# Varying a minibinder against a flavin reductase

The starting design was an 80-residue helical minibinder, modelled against a flavin reductase (NADH) from Gemmatimonadota.

Target sequence: MTRPIQATIRTRDDDDGEAGEVRASDFREAVARWASGVAVLAARDGDEVEAITLTAFTPLSASPPLVLACVGNEAAVLYVLEEAGSFTLNLLAADDRRVASDFAQRMPVSPGRFTEGDPVLRGAIVSLVCDVWETHPGGDHRVVIGRVRRIVTGEEADPLLYYHREYRALAAPR

Starting binder: MLSFEELLELFKNGKISFDEMVEYMKENGPEEYAEAVKRFLEMLERKAEEQGALSEVDKRKYRYSKYAAHFLERHIKERQ

Backbone model:
């Protein structure tokens, strides 16, 4: 069984069952109904790349061009992007569910899957190369805002989607 | 309770992820683990000075130990 796509979201057992509070399990179930694309956030530390699969991505601003991602507080990639001041968001194609699963496990990553320099994932439909603009605490995650300085467009393909804890694909157009 | 070196070995062998290693340390004595990680980093630094370089295995251990130290120190500081 593949790990949930929200691998960067820490799932501590904070659900104590107190009346009047939203339980973590209810929260996760509710937000699982929000359909999204799937991204791999990568940052380079010398010859090594740290990367993680996430769905907590949104465009934020056009002028300046900003994007936002939410990264688990203990993810190795968080340290790397903060030290490097840079990261890449790689949007995945429909055929890349194995890639998504590989990076969702947050295990050591093979650098050969990424280009030299900025870590552009081979096969991504779009890669957004960012400078770190700001980071902010957000509970068990950190909000990472990036200023997009370079856009790499891959071959045209349908996006990989995520809904209800499963990878999905777009229906054929009518 | 596992030592830092035992945790690092489990991580290196793919038995746990990095964030699982950090969570374990945060839950089981973050101050004690931060000190253990610091001593481990110092040991590798001395080894590098004596031998002129670290092996590739030891370079990876040093890298992830630096990451672990960072997250433990952040955790301890934020509790204050």
């Amino acid at each position: 069984m593949t790990r949930p796509i929200q691998a960067t979201i820490r799932t501590r057992d904070d659900d104590d069952g107190e009346a009047g509070e939203v339980r973590a399990s209810d929260f996760r179930e509710a937000v699982a109904r929000w359909a999204s694309g799937v991204a791999v956030l990568a940052a380079r530390d010398g010859d090594e790349v740290e990367a993680i699969t996430l769905t907590a991505f949104t465009p934020l601003s056009a002028s300046p061009p900003l994007v936002l991602a939410c990264v688990g507080n203990e993810a190795a990639v968080l340290y790397v992007l903060e030290e490097a001041g840079s990261f890449t968001l790689n949007l995945l194609a429909a055929d890349d569910r194995r890639v998504a699963s590989d990076f969702a496990q947050r295990m050591p990553v093979s650098p050969g899957r990424f280009t030299e320099g900025d870590p552009v994932l081979r096969g991504a439909i779009v890669s957004l190369v960012c400078d770190v603009w700001e980071t902010h605490p957000g509970g068990d995650h950190r909000v990472v805002i990036g200023r997009v300085r370079r856009i790499v467009t891959g071959e045209e393909a349908d996006p990989l989607l995520y809904y209800h804890r499963e990878y999905r694909a777009l229906a054929a157009p009518r | 309770m596992l030592s830092f070196e035992e945790l690092l070995e489990l991580f290196k062998n793919g038995k746990i992820s990095f964030d699982e290693m950090v969570e374990y340390m945060k839950e089981n004595g973050p101050e004690e683990y931060a000190e253990a990680v610091k001593r481990f980093l110092e040991m590798l630094e001395r080894k590098a000075e004596e031998q002129g370089a670290l092996s590739e295995v030891d370079k990876r251990k040093y890298r992830y130990s630096k990451y672990a130290a960072h997250f433990l120190e952040r955790h301890i500081k934020e509790r204050q």

Binder helix 4 laid Y67, H70 and F71 against the target's Y79, with the acidic target residues E48, E50 and E82 around them. Helix 2 met the target's loops, where binder D19 formed a salt bridge with R106 and binder K26 formed one with E74.

The structures and effects described here were all computed from models of the interface, and none was measured. Each mutant was compared with its parent, the best design up to that point.

## Helix 4 and the neighboring loops

F71N replaced a phenylalanine in binder helix 4 that rested against target N73, E74, A75, L78 and Y79. Computed binding fell sharply, and the mutant could not be placed reliably. A small polar amide is probably a poor substitute for a ring covering so much nonpolar surface.

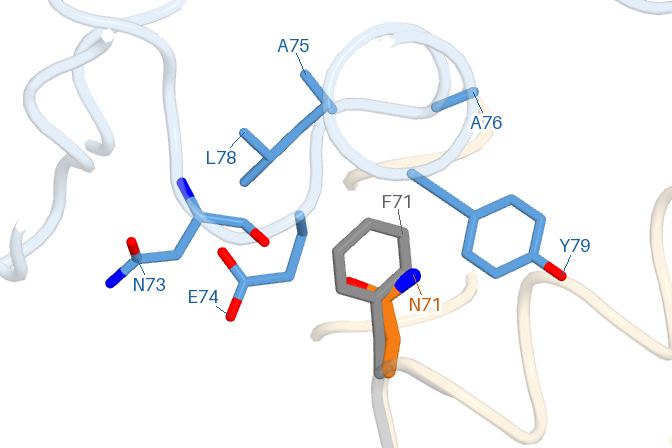
F71N overlaid on the parent's pose, with the old side chain in gray, the new one in orange, and target residues including L78 and Y79 in blue. Throughout, dashed lines are the polar contacts of just the one model drawn; some don't hold up in repeat predictions, and the text doesn't count them.

In helix 2, D19E lengthened the binder aspartate that touched target E74 and paired with R106. The mutation was predicted to be neutral and was not kept. Glutamate preserved the salt bridge and also reached target A75, apparently to no advantage.

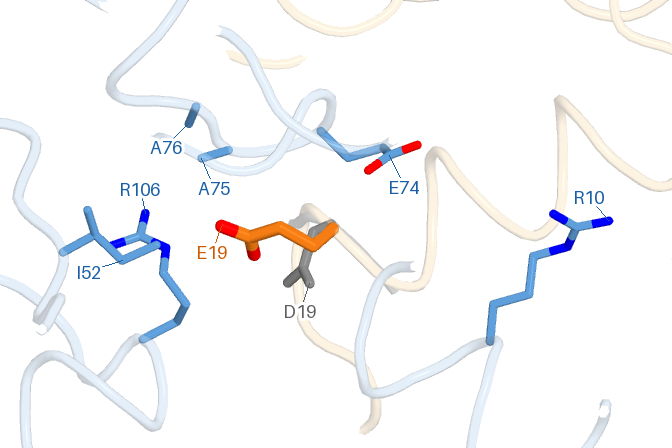
D19E beside target E74, A75 and R106.

H70F changed a helix 4 histidine that leaned on target Y79. Computed binding held steady, so the parent stayed. Phenylalanine met the same tyrosine, suggesting that either flat ring could do this job.

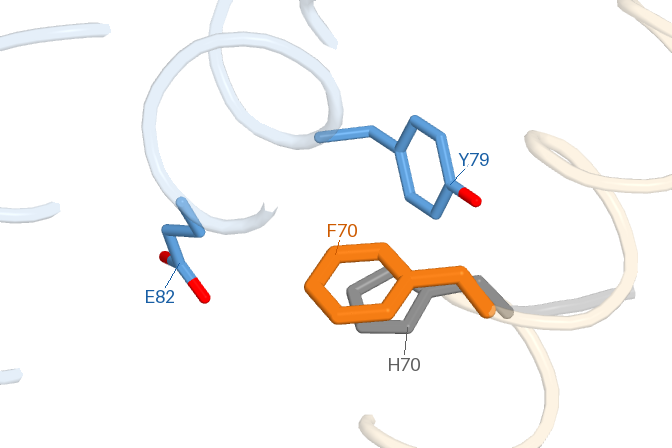
H70F with target Y79 and E82.

F71T put threonine in place of the binder ring that spanned target N73 to A75, L78 and Y79. It was predicted to be strongly deleterious, and no dependable complex emerged. Like asparagine, threonine likely offered too little hydrophobic bulk for this patch.

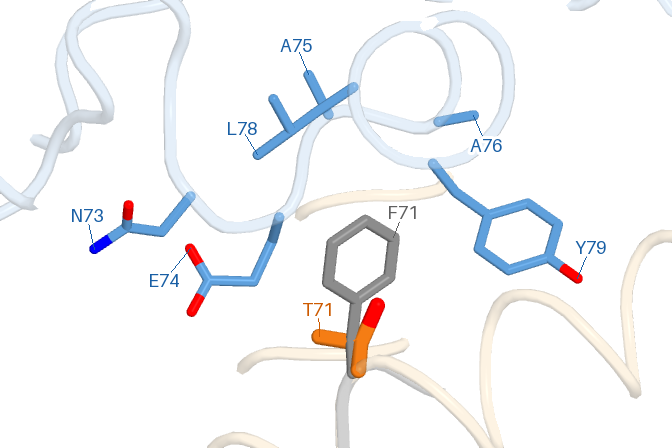
F71T on the parent's pose, near target A75, L78 and Y79.

S17T added a methyl group to a binder loop serine that only grazed target R3, Q105, R106 and M107. Computed binding was essentially unchanged, and serine stayed. Threonine still brushed all but M107, probably too lightly to matter.

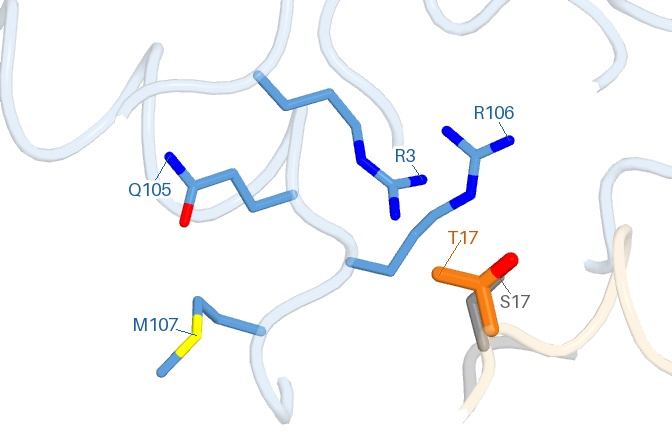
S17T near target R3, Q105, R106 and M107.

## Around target P108 and Y79

In binder helix 1, F11L shrank a side chain that lay against target P108. The prediction was neutral, leaving the parent in place. Leucine made no consistent target contact, and the salt bridge from binder E20 to target R3 disappeared, so neither interaction seems to have contributed much.

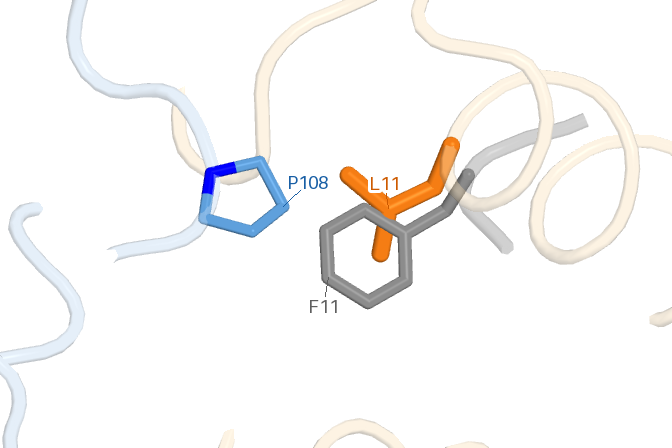
F11L with target P108.

K66E reversed the charge of a helix 4 lysine that had only a glancing contact with target Y79. Computed binding dropped steeply, and the binder's placement became uncertain. So light a contact hardly explains the loss, but the new carboxylate may have been repelled by the acidic target surface facing this helix.

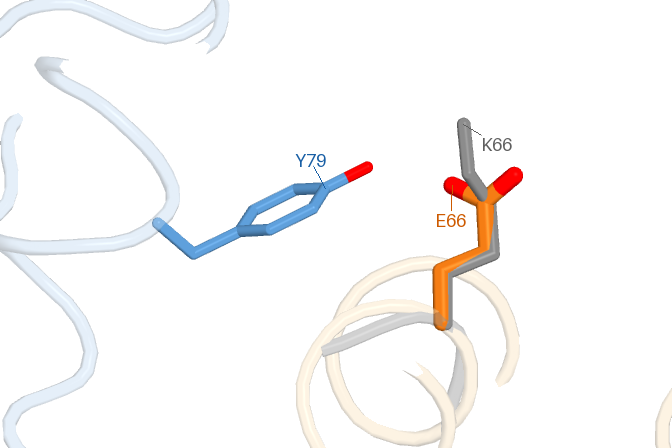
K66E superimposed on the parent's pose, beside target Y79.

F11M exchanged the binder ring on target P108 for a flexible methionine. This made no real difference to computed binding and was not adopted. As with leucine, both the proline contact and binder E20's bridge to target R3 were lost, again suggesting that they were dispensable.

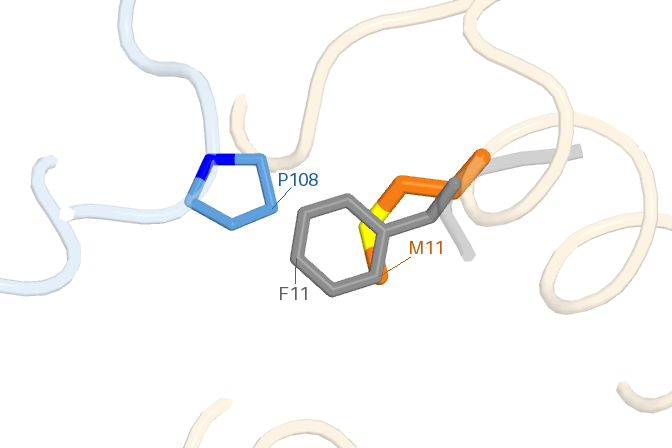
F11M with target P108.

H70I set a branched aliphatic side chain where the binder's histidine met target Y79. Computed binding went down, with no trustworthy pose to inspect. Since phenylalanine had been tolerated, this position may need a flat ring more than it needs hydrophobicity.

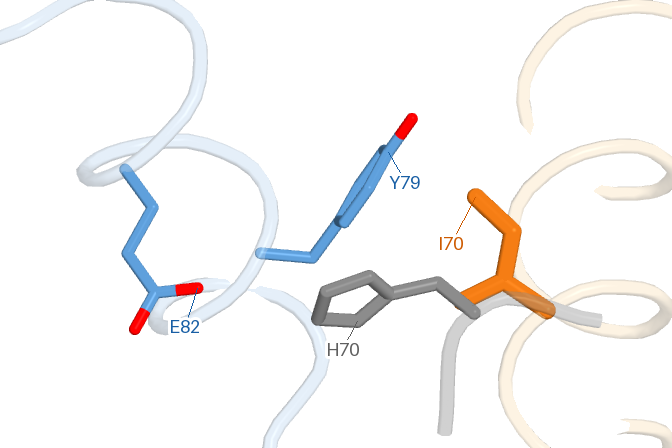
H70I beside target Y79 and E82.

D19E/R74D altered the binder's partner for target R106 along with a helix 4 arginine that bridged to target E82 and lay against the like-charged R142. The pair was predicted to be highly deleterious and gave no reliable pose. D19E alone had been neutral in this parent, which points to R74D, plausibly because it turned attraction to E82 into repulsion.

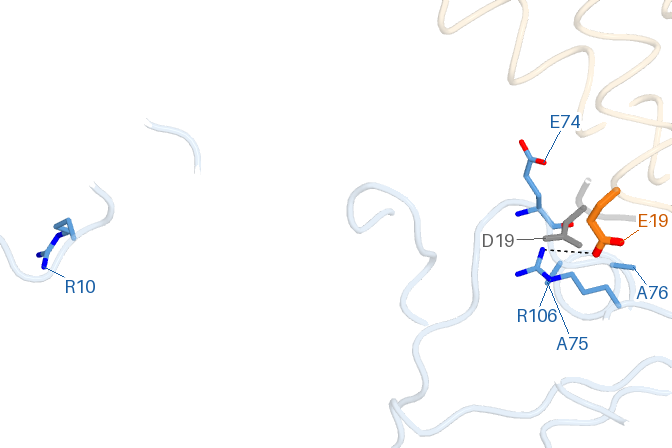
D19E from the double mutant, with target E74, A75 and R106.

R60F replaced a helix 4 arginine that scarcely reached target P108. Computed binding rose substantially, and this mutant became the parent. The phenylalanine settled against P108, while binder S17 closed onto target R106 and binder K66 gained a salt bridge to target E48 and firmer contact with Y79. Aromatic rings sit well on proline's nonpolar face, and this one may have helped seat the wider interface.

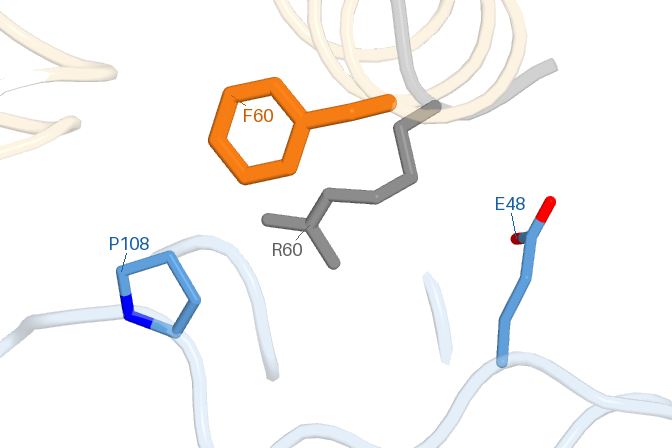
R60F with target E48 and P108.

## The charged contacts of helices 2 and 4

S17F/D19K changed both the binder loop serine now resting on target R106 and the aspartate paired with that arginine. Computed binding fell far below that of the R60F parent. F17 lay against target Q105, while K19 touched target E74 but had no bridge to R106. Helix 4 contacts shifted too, with target E48 losing binder K66 and Y67 and pairing with R63. A positive charge near R106 is a plausible cause, though the bulky F17 may share the blame.

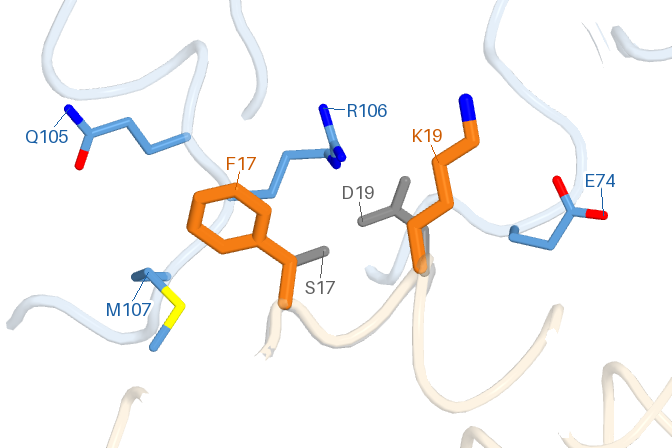
S17F/D19K with the parent laid onto the new pose, among target E74, Q105, R106 and M107.

I16R/K66H altered a binder loop isoleucine that skimmed target M107 and the lysine that engaged target E48 and Y79. The predicted effect was severely deleterious, and the complex could not be modelled with confidence. A shorter, mostly uncharged histidine would probably give up the E48 bridge, but its effect cannot be separated from that of I16R.

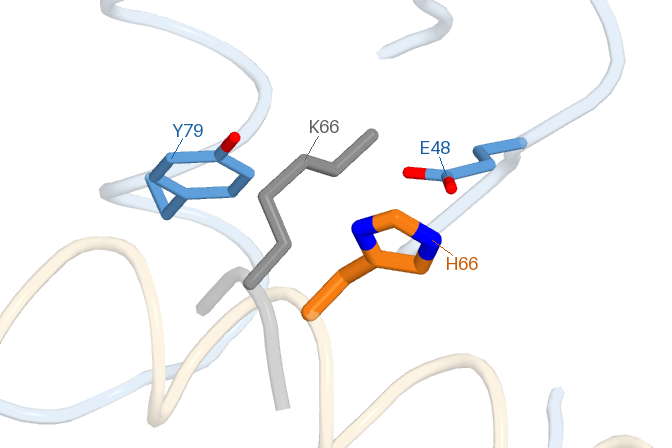
K66H with target E48 and Y79.

D19E, now in the R60F parent, again extended the binder aspartate that contacted target E74 and R106. This time computed binding went down markedly. Glutamate kept the salt bridge and lay against R106, while binder Y64 lost contact with target P108. These changes do not readily explain so large a drop, but they show that a neutral prediction need not transfer between parents.

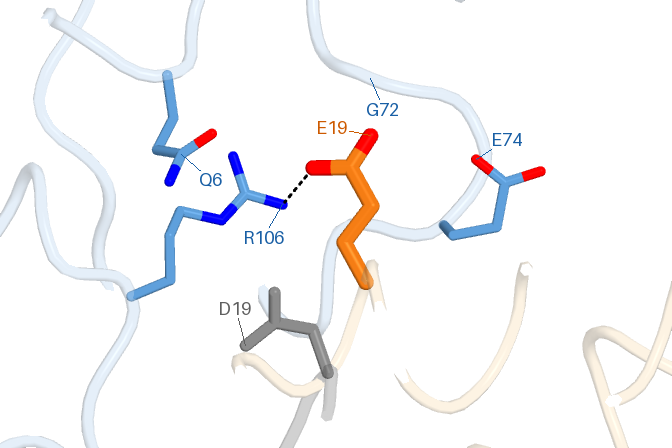
D19E in the R60F background, near target G72, E74 and R106.

K26R/R74A changed two salt-bridging binder residues, K26 opposite target E74 and R74 opposite target E82. The result was a large decline in computed binding, with no convincing pose. Arginine preserves the charge at position 26 whereas alanine removes it at 74, making R74A the likelier cause, although neither was tried alone.

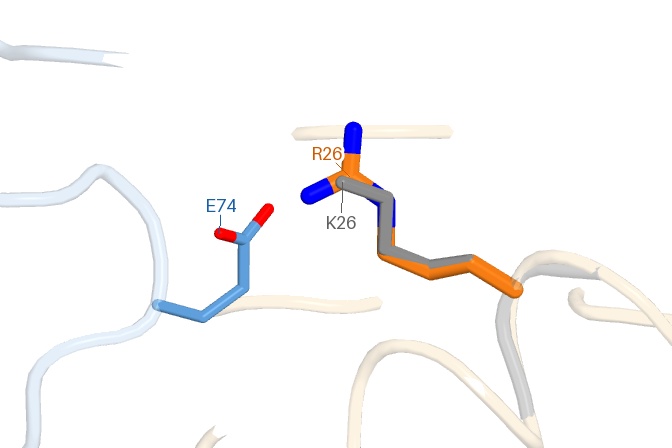
K26R overlaid on the parent's pose, beside target E74.

E23R reversed the charge of a helix 2 glutamate that sat against another acid, target E74. It was predicted to be beneficial and joined R60F in the parent. R23 formed a salt bridge with E74, although binder F18 lost its contact with that residue. Replacing repulsion with attraction is the likely explanation.

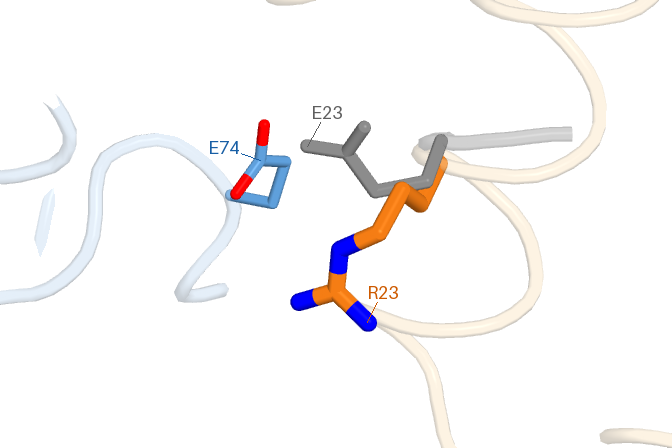
E23R with target E74.

## The target's acidic strand and R106 loop

R63N shortened a helix 4 arginine that bridged to target E48 and E50 and hydrogen-bonded to the backbone of V49. Computed binding decreased, so arginine stayed. Asparagine still touched E48, and binder F18 regained target E74, but the bridges and hydrogen bond were gone. This strand seems to favor a long, positively charged partner.

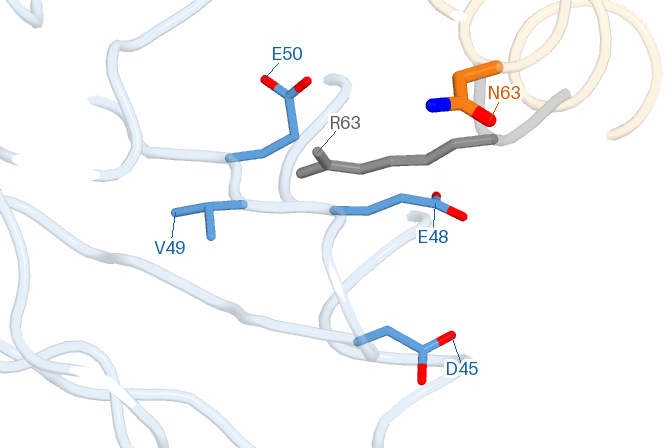
R63N facing target D45, E48, V49 and E50.

S17G/A34R removed the binder loop side chain resting on target R106 and replaced a helix 3 alanine that had no regular target contact. Computed binding went up, and both mutations were kept. G17 only brushed target Q105 to M107, and R34 made no lasting contact. However, binder F18 gained a backbone-to-backbone hydrogen bond with target R106, and binder R74 settled against target R142. Glycine's flexibility may have let its neighbor form that bond, but neither mutation can be credited alone.

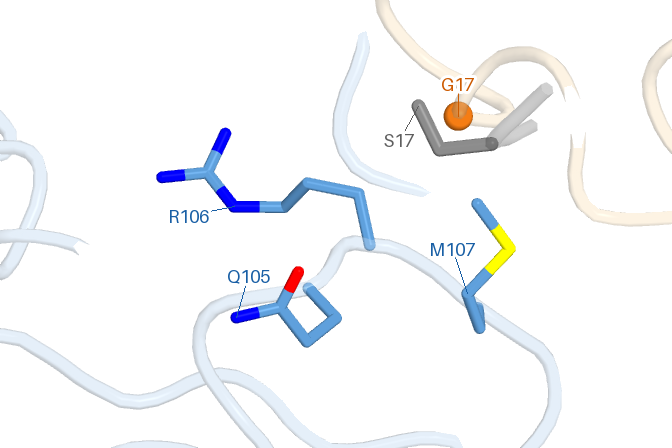
S17G beside target Q105, R106 and M107.

## The interface as a whole

The best design overall carried S17G/E23R/A34R/R60F. Its computed binding was far above that of the start, and its interface was predicted with confidence.

Final binder: MLSFEELLELFKNGKIGFDEMVRYMKENGPEEYREAVKRFLEMLERKAEEQGALSEVDKFKYRYSKYAAHFLERHIKERQ

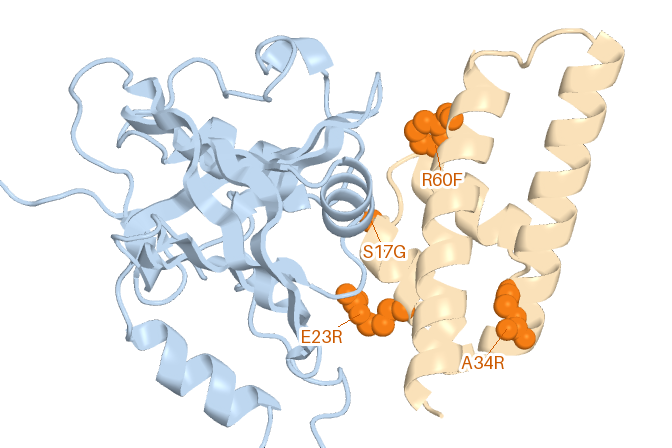
The final complex, with the target in pale blue, the binder in pale orange and the side chains that differ from the start as orange spheres.

Against this target, the predictions favor a binder whose helix 4 presents rings: phenylalanine at 60 on target P108, histidine or phenylalanine at 70 on Y79, and phenylalanine at 71 across A75, L78 and Y79. Binder Y64 and Y67 added hydrogen bonds to target E50 and E48, though neither was varied. Binder F11 appeared less important.

Around those rings, the models favor positive side chains facing the target's acids: binder R63 and K66 toward E50 and E48, and probably R74 toward E82. Near target E74, arginine was preferred to glutamate at binder position 23, although its salt bridge was not evident in the final model. The target's R106 loop was best served by aspartate at binder position 19 and perhaps a small residue at 17.

The predictions argue against small polar residues at binder position 71, isoleucine at 70, a short neutral side chain at 63 and an acid at 66 or, probably, 74. Once F60 is present, they also disfavor even the conservative step from aspartate to glutamate at 19.